# Reading a nanobody interface on a DNA ligase D phosphoesterase

Target sequence: MPEKKKIFVVHDHRSKQHHFDFRLQWKGSLKSWAIPKKIDPKNLTSRKLAIPTENHPLSYASFQGTIQEGYGKGTVKIWDSGEWEPISLKENKWVFTLKGKRLKGTFVLVRFPAGWLFFKKKS

Starting nanobody: QVQLVETGGGLVQPGGSLKLSCAASGSSVTRYYMGWYRQAPGKQRELVATMNPKGNTLSEDSVKGRFTISRDNAKNTVYLQMNSLKPEDTAVYYCNAIRVGPYLQDYWGQGTQVTVSS

Computed backbone of the complex, before any changes:
Amino acid sequence: MPEKKKIFVVHDHRSKQHHFDFRLQWKGSLKSWAIPKKIDPKNLTSRKLAIPTENHPLSYASFQGTIQEGYGKGTVKIWDSGEWEPISLKENKWVFTLKGKRLKGTFVLVRFPAGWLFFKKKS
Amino acid sequence: QVQLVETGGGLVQPGGSLKLSCAASGSSVTRYYMGWYRQAPGKQRELVATMNPKGNTLSEDSVKGRFTISRDNAKNTVYLQMNSLKPEDTAVYYCNAIRVGPYLQDYWGQGTQVTVSS
């Protein structure tokens, strides 16, 4: 019943600098990573540095607007959203599908001691 | 808040080595994800290597085993040691500093040209 309702969202966060926040619904919250460099739909196989951030409530997935002060100050827009499905979830490597408007196919989040990398698998 | 100046680029023959320096001022390099990026003509800027605040490092697969990022905290300087250089390594190399705090801080140097040709 609730099994196929795993959502993802990519927030476009604009403050002094522009970055993306990649969020996956997991175990009742949004597991989140900041992606400081622009996600380019034409070059998704290039590995992007992803920096883990605090989980967010699920209701944040639909958030758009301006945060006036404090952590995350700036304008937030939904850049992409849709369903995600796990393929393999290991402690240091998550392989999954995205069914977004822009991000489609098989993606990887892999953890190294230095941080995480986000990229689309080559088919 | 942090200013970054790259030096050490130049012309080198295939198989040669170069060591790039990124001198930082205004803030300590240990507060940032420090990184080296490169941009070849007509291509997008791509990650080469990164170091987190604790000093753990990662090099991109295309340069793994050949390029090493390091830092000297006393000199507030980050380095890129480039060995076994190939013509496809020709690019402008940029130093980058990222900090995720109340807002994202993302600073770039002006770049240094590396040319690998015989």

The target is a DNA ligase D 3'-phosphoesterase domain-containing protein from a Candidatus Aenigmatarchaeota archaeon. The site includes strand residues His19, Ala34, Leu49, Ile51, Phe112 and Leu117, along with loop residues such as Pro36, Lys37, Arg47, Pro113 and Ala114. All three CDRs and part of the nanobody's framework take part.

The structures and binding effects here all come from prediction, with no laboratory test behind them. Numbering is sequential along each chain, without an antibody scheme. Each step makes one substitution in the binder and is compared with the best design so far.

## CDR3 and CDR2 contacts

In step 1, predicted binding deteriorates sharply after changing leucine 104 to glutamine. This CDR3 leucine rests against the target's His19 and Pro36, and the variant yields no reliable complex. Both rings offer surfaces for nonpolar packing, which a polar amide probably serves poorly.

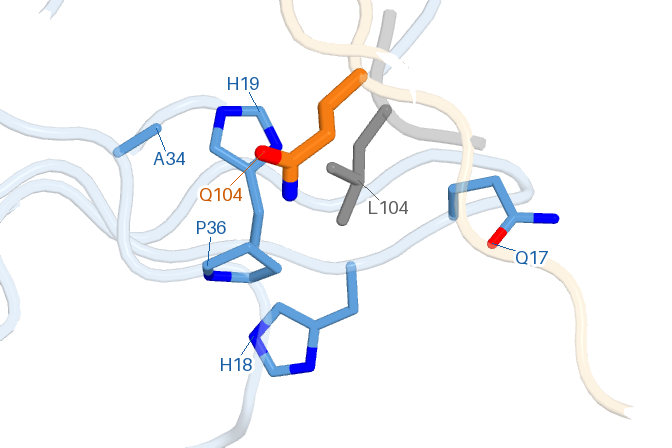
Leucine 104 to glutamine near target His19 and Pro36, with the old side chain gray, the new one orange and target residues blue. Throughout, dashed lines are the polar contacts of just the one model drawn; only those that persist from model to model count as bonds in the text.

According to the structural model, step 2, asparagine 56 to glycine, decreases binding. Asn56 in CDR2 hydrogen bonds to the backbone of target Pro113 and lies against Pro113 and Ala114. Glycine only grazes them, apparently giving up that bond for nothing in return. Asparagine stays.

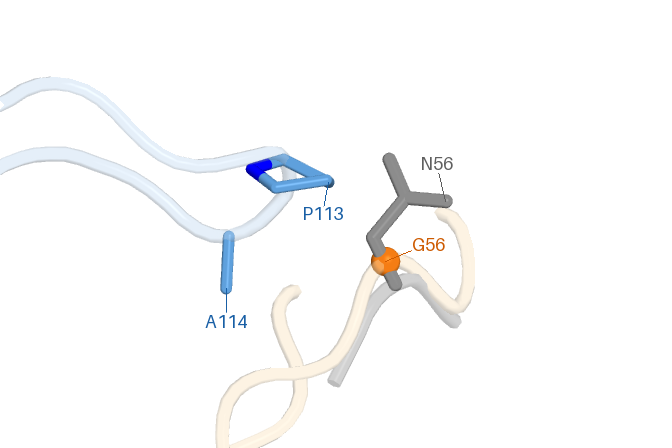
Asparagine 56 to glycine beside target Pro113 and Ala114.

It seems that step 3, valine 100 to leucine, is favorable to predicted binding. Valine at this CDR3 position contacts target Ile51, while leucine also reaches Ala34. The extra carbon plausibly fills out a hydrophobic patch. Framework Glu60 also settles against target Arg47. Leu100 is carried forward.

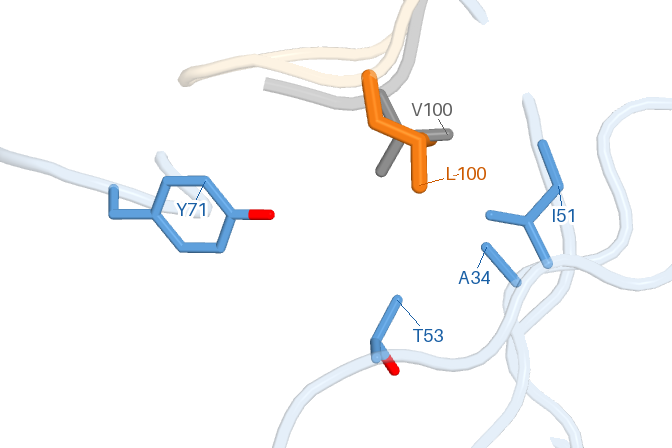
Valine 100 to leucine near target Ala34 and Ile51.

In step 4, aspartate 106 to glutamate lowers computed binding greatly. Asp106 in CDR3 forms a salt bridge with target Lys37. Glutamate loses it, making only a backbone hydrogen bond to target Gln17. The binder's Asn96 also loses its hydrogen bond to Lys37, while Gln44 and Glu60 stop packing against target Asp40 and Arg47, respectively. The charge is unchanged, so the longer side chain probably misplaces it.

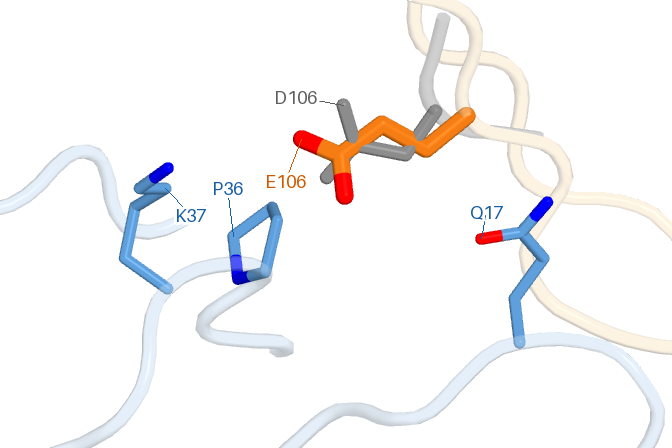
Aspartate 106 to glutamate near target Gln17 and Lys37.

## The Ile51 patch and surrounding loops

Predicted binding deteriorates heavily in step 5, after changing tyrosine 33 to asparagine. The CDR1 tyrosine covers target Leu49 and Ile51, and with asparagine the model cannot place the binder with confidence. A short polar group is likely a poor cover for two aliphatic side chains.

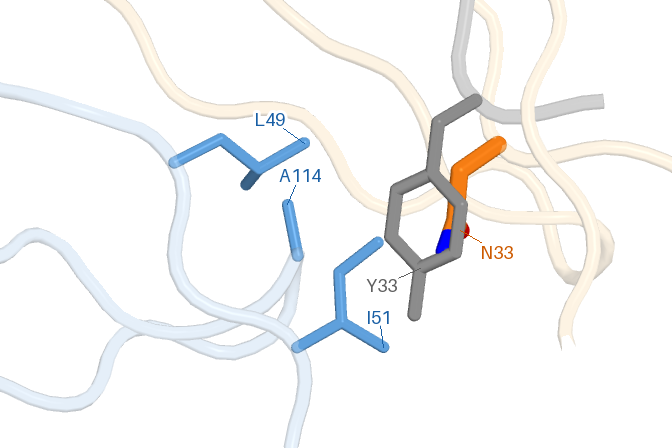
Tyrosine 33 to asparagine near target Leu49 and Ile51.

Step 6 returns to leucine 104 to glutamine, now alongside Leu100, and according to the model it greatly decreases binding. In this background Leu104 contacts target Gln17 as well as His19 and Pro36. Glutamine again gives no trustworthy complex, so the added packing at position 100 does not seem to compensate.

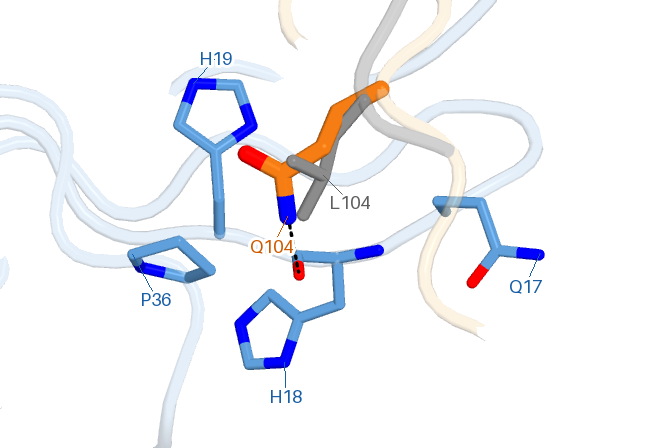
Leucine 104 to glutamine near target Gln17, His19 and Pro36.

Step 7 revisits asparagine 56 to glycine, which in the best design so far seems favorable to predicted binding. Here Asn56 still lies against target Pro113 and Ala114 but already lacks its hydrogen bond, so there may be less to lose than in step 2.

Glycine again makes little contact, but neighboring Thr57 gains a backbone-to-backbone hydrogen bond with Ala114. Glycine's small size and flexibility may let the two main chains meet. The gain comes even though binder Tyr33 loses contact with Leu49 and binder Gln44 stops packing against Asp40. Gly56 joins Leu100.

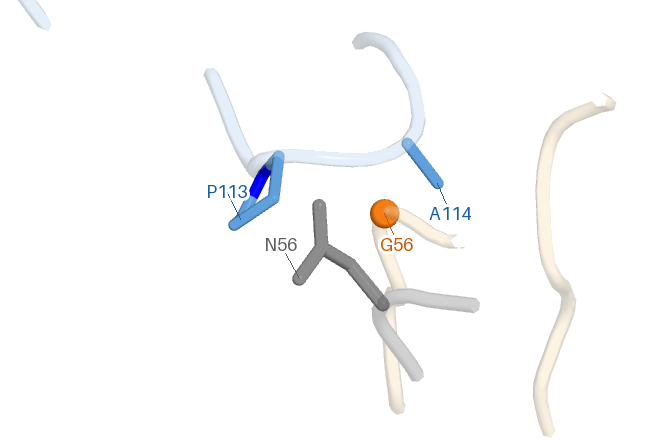
Asparagine 56 to glycine, in the Leu100 design, beside target Pro113 and Ala114.

In step 8, leucine 100 to lysine lowers modelled binding steeply. Leucine sits against target Ala34 and Ile51, whereas lysine leaves the binding mode uncertain. Neither target side chain can pair with a charge, which may explain why valine and leucine suit this spot better.

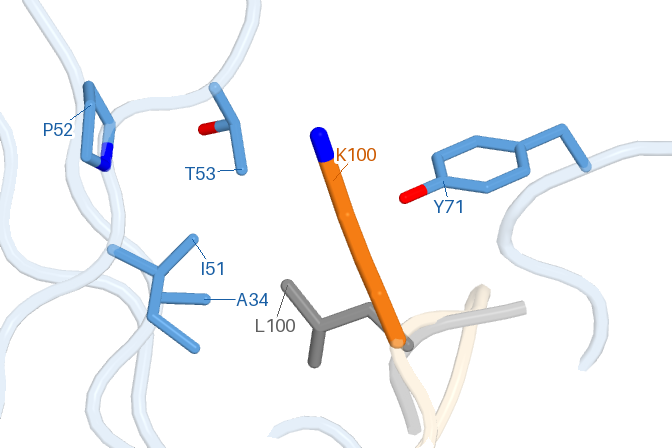
Leucine 100 to lysine, laid onto the earlier design's pose, near target Ala34 and Ile51.

After step 9, tyrosine 33 to glycine, predicted binding deteriorates severely. By now the tyrosine packs only against target Ile51, yet removing it leaves no dependable complex. Together with the asparagine result, this suggests that the ring's bulk matters, though its value could also include supporting nearby binder loops.

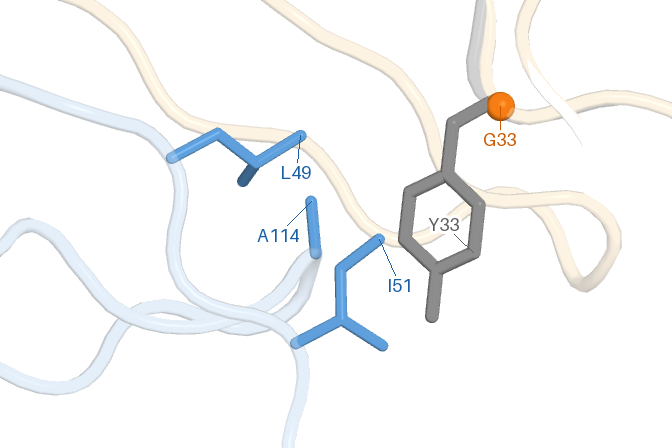
Tyrosine 33 to glycine, laid onto the earlier design's pose, near target Leu49 and Ile51.

## Around target Leu49, His19 and Pro113

According to the structural model, step 10, threonine 50 to valine, increases binding. Thr50 in CDR2 only brushes target Leu49 and Ala114, while valine packs against Leu49. The two side chains are nearly the same shape, so trading a hydroxyl for a methyl probably just suits this hydrophobic neighbor better. The binder's Leu47 also gains contact with Leu49, and its Leu58 with target Ala114 and Gly115. Val50 is kept with Gly56 and Leu100.

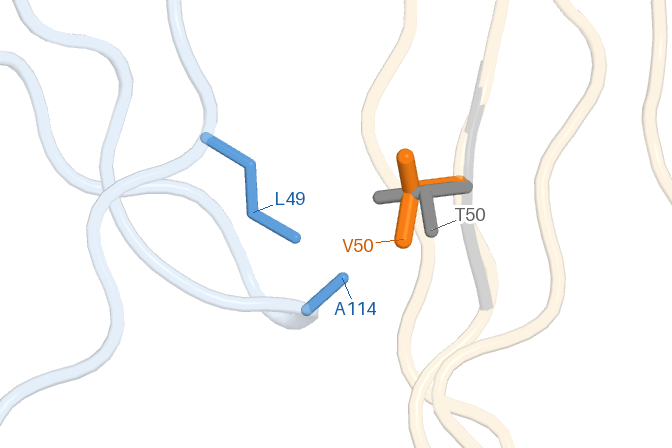
Threonine 50 to valine near target Leu49 and Ala114.

Step 11 places leucine 104 to glutamine in this updated design, where it seems highly unfavorable to predicted binding. This time glutamine touches target His19 and even hydrogen bonds to it, but leucine's contact with Pro36 is gone. Elsewhere, binder Leu58 loses Ala114 and Gly115, and binder Asp61 loses its salt bridge to Arg47. The new hydrogen bond apparently cannot make up for the nonpolar fit and these wider losses.

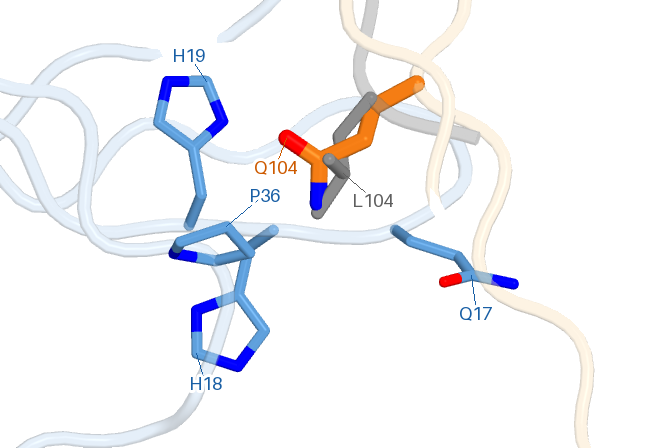
Leucine 104 to glutamine, in the Val50 design, near target His19 and Pro36.

In step 12, asparagine 52 to tyrosine lowers expected binding drastically. Asn52 in CDR2 hydrogen bonds to the backbone of target Pro113 and rests against Ala114. With tyrosine there is no convincing placement. The large ring probably cannot fit so close to the target's main chain or reproduce the amide's bond.

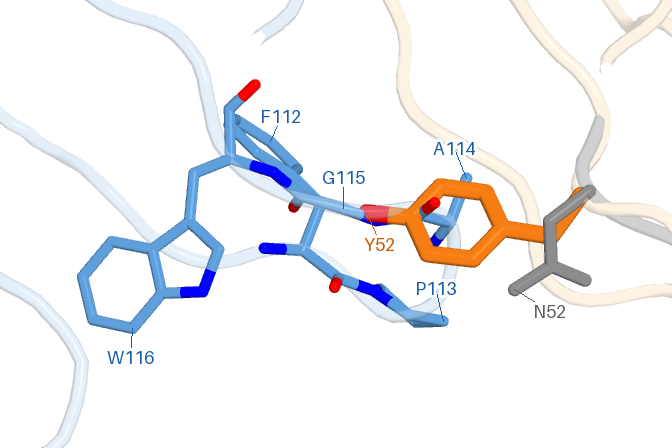
Asparagine 52 to tyrosine, laid onto the earlier design's pose, near target Pro113 and Ala114.

## Around target Pro36, Tyr71 and Phe112

Computed binding deteriorates greatly in step 13, after changing isoleucine 98 to proline. This CDR3 isoleucine leans on target Pro36, and the variant has no well-defined complex. Proline is also nonpolar, but it restricts the backbone and removes an amide hydrogen, which could distort the base of the loop.

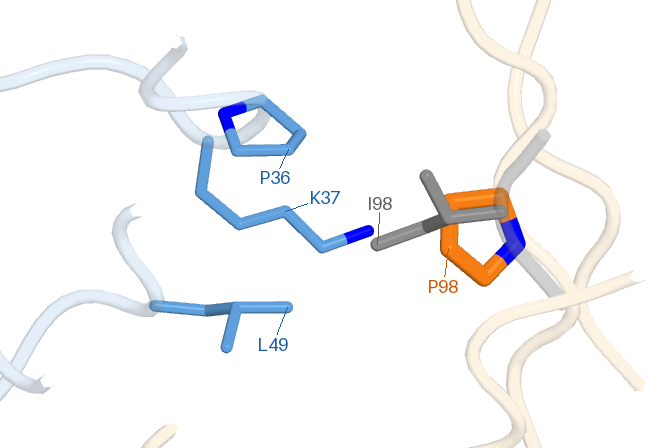
Isoleucine 98 to proline, laid onto the earlier design's pose, near target Pro36 and Lys37.

According to the model, step 14, isoleucine 98 to phenylalanine, decreases binding by a wide margin. Isoleucine's contact with target Pro36 again gives way to an uncertain complex. Phenylalanine leaves the backbone free but may be too bulky. Both replacements suggest that this position needs a particular shape as well as hydrophobicity, so Ile98 stays.

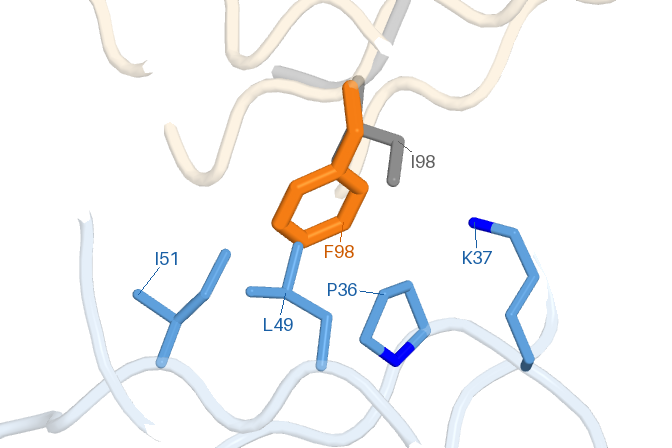
Isoleucine 98 to phenylalanine near target Pro36, Leu49 and Ile51.

It seems that step 15, proline 102 to leucine, is roughly inconsequential for predicted binding. Pro102 in CDR3 lies against target Tyr71 and forms a backbone-to-backbone hydrogen bond with Gly72. Leucine merely skims the stretch from Gly70 to Lys73. The contacts do not explain the unchanged result, though this loop may contribute little. Proline is retained.

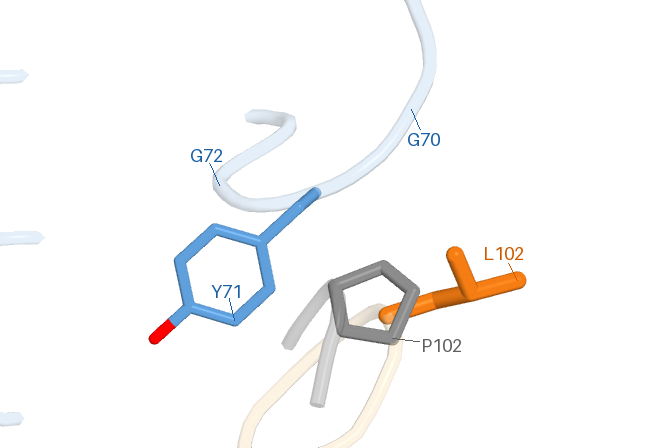
Proline 102 to leucine beside target Gly70, Tyr71 and Gly72.

In step 16, leucine 58 to isoleucine keeps modelled binding about steady. Either residue at this CDR2 position contacts target Phe112, Ala114, Gly115 and Leu117. This largely nonpolar surface appears to accept both branching patterns, and the design keeps Leu58.

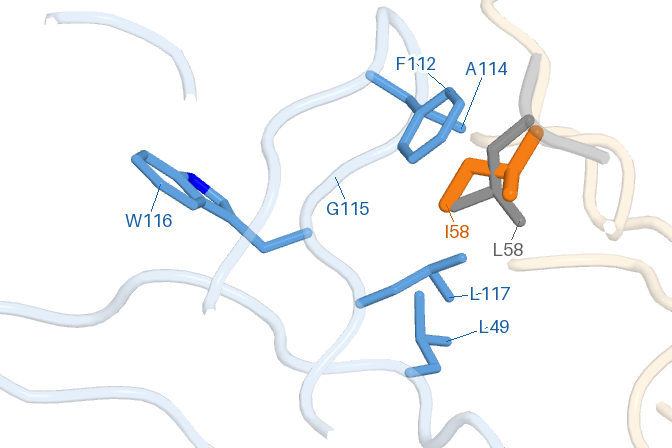
Leucine 58 to isoleucine near target Phe112, Ala114, Gly115 and Leu117.

## The whole interface

The best design overall combines threonine 50 to valine, asparagine 56 to glycine and valine 100 to leucine. It is predicted to bind far better than the starting nanobody, and its interface is modelled with confidence.

Final sequence: QVQLVETGGGLVQPGGSLKLSCAASGSSVTRYYMGWYRQAPGKQRELVAVMNPKGGTLSEDSVKGRFTISRDNAKNTVYLQMNSLKPEDTAVYYCNAIRLGPYLQDYWGQGTQVTVSS

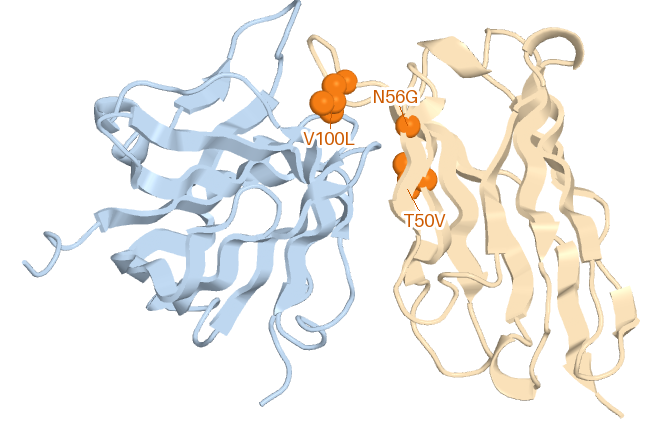
The final complex, with the target pale blue, the binder pale orange and side chains that differ from the start as orange spheres.

The predictions favor well-fitted nonpolar cover for the target's Ala34, Pro36, Leu49 and Ile51. On the binder, that means a bulky ring like Tyr33, valine at 50, isoleucine at 98, and leucine at 100 and 104. Leucine and isoleucine serve about equally at 58, and position 102 tolerates leucine in place of proline.

The favored polar contacts use short side chains or the backbone: binder Asp106 pairs with target Lys37, and Asn52 and Thr57 bond to the main chain at Pro113 and Ala114. Glycine at 56 helps only in the background where that Thr57 bond appears. Binder Asn96 also bonds to Lys37, and framework Glu60 and Asp61 pair with target Arg47, although these positions are not varied.

The predictions argue against a charge at 100, a polar amide at 104, shrinking Tyr33, lengthening Asp106, a large ring at 52 or 98, and proline at 98.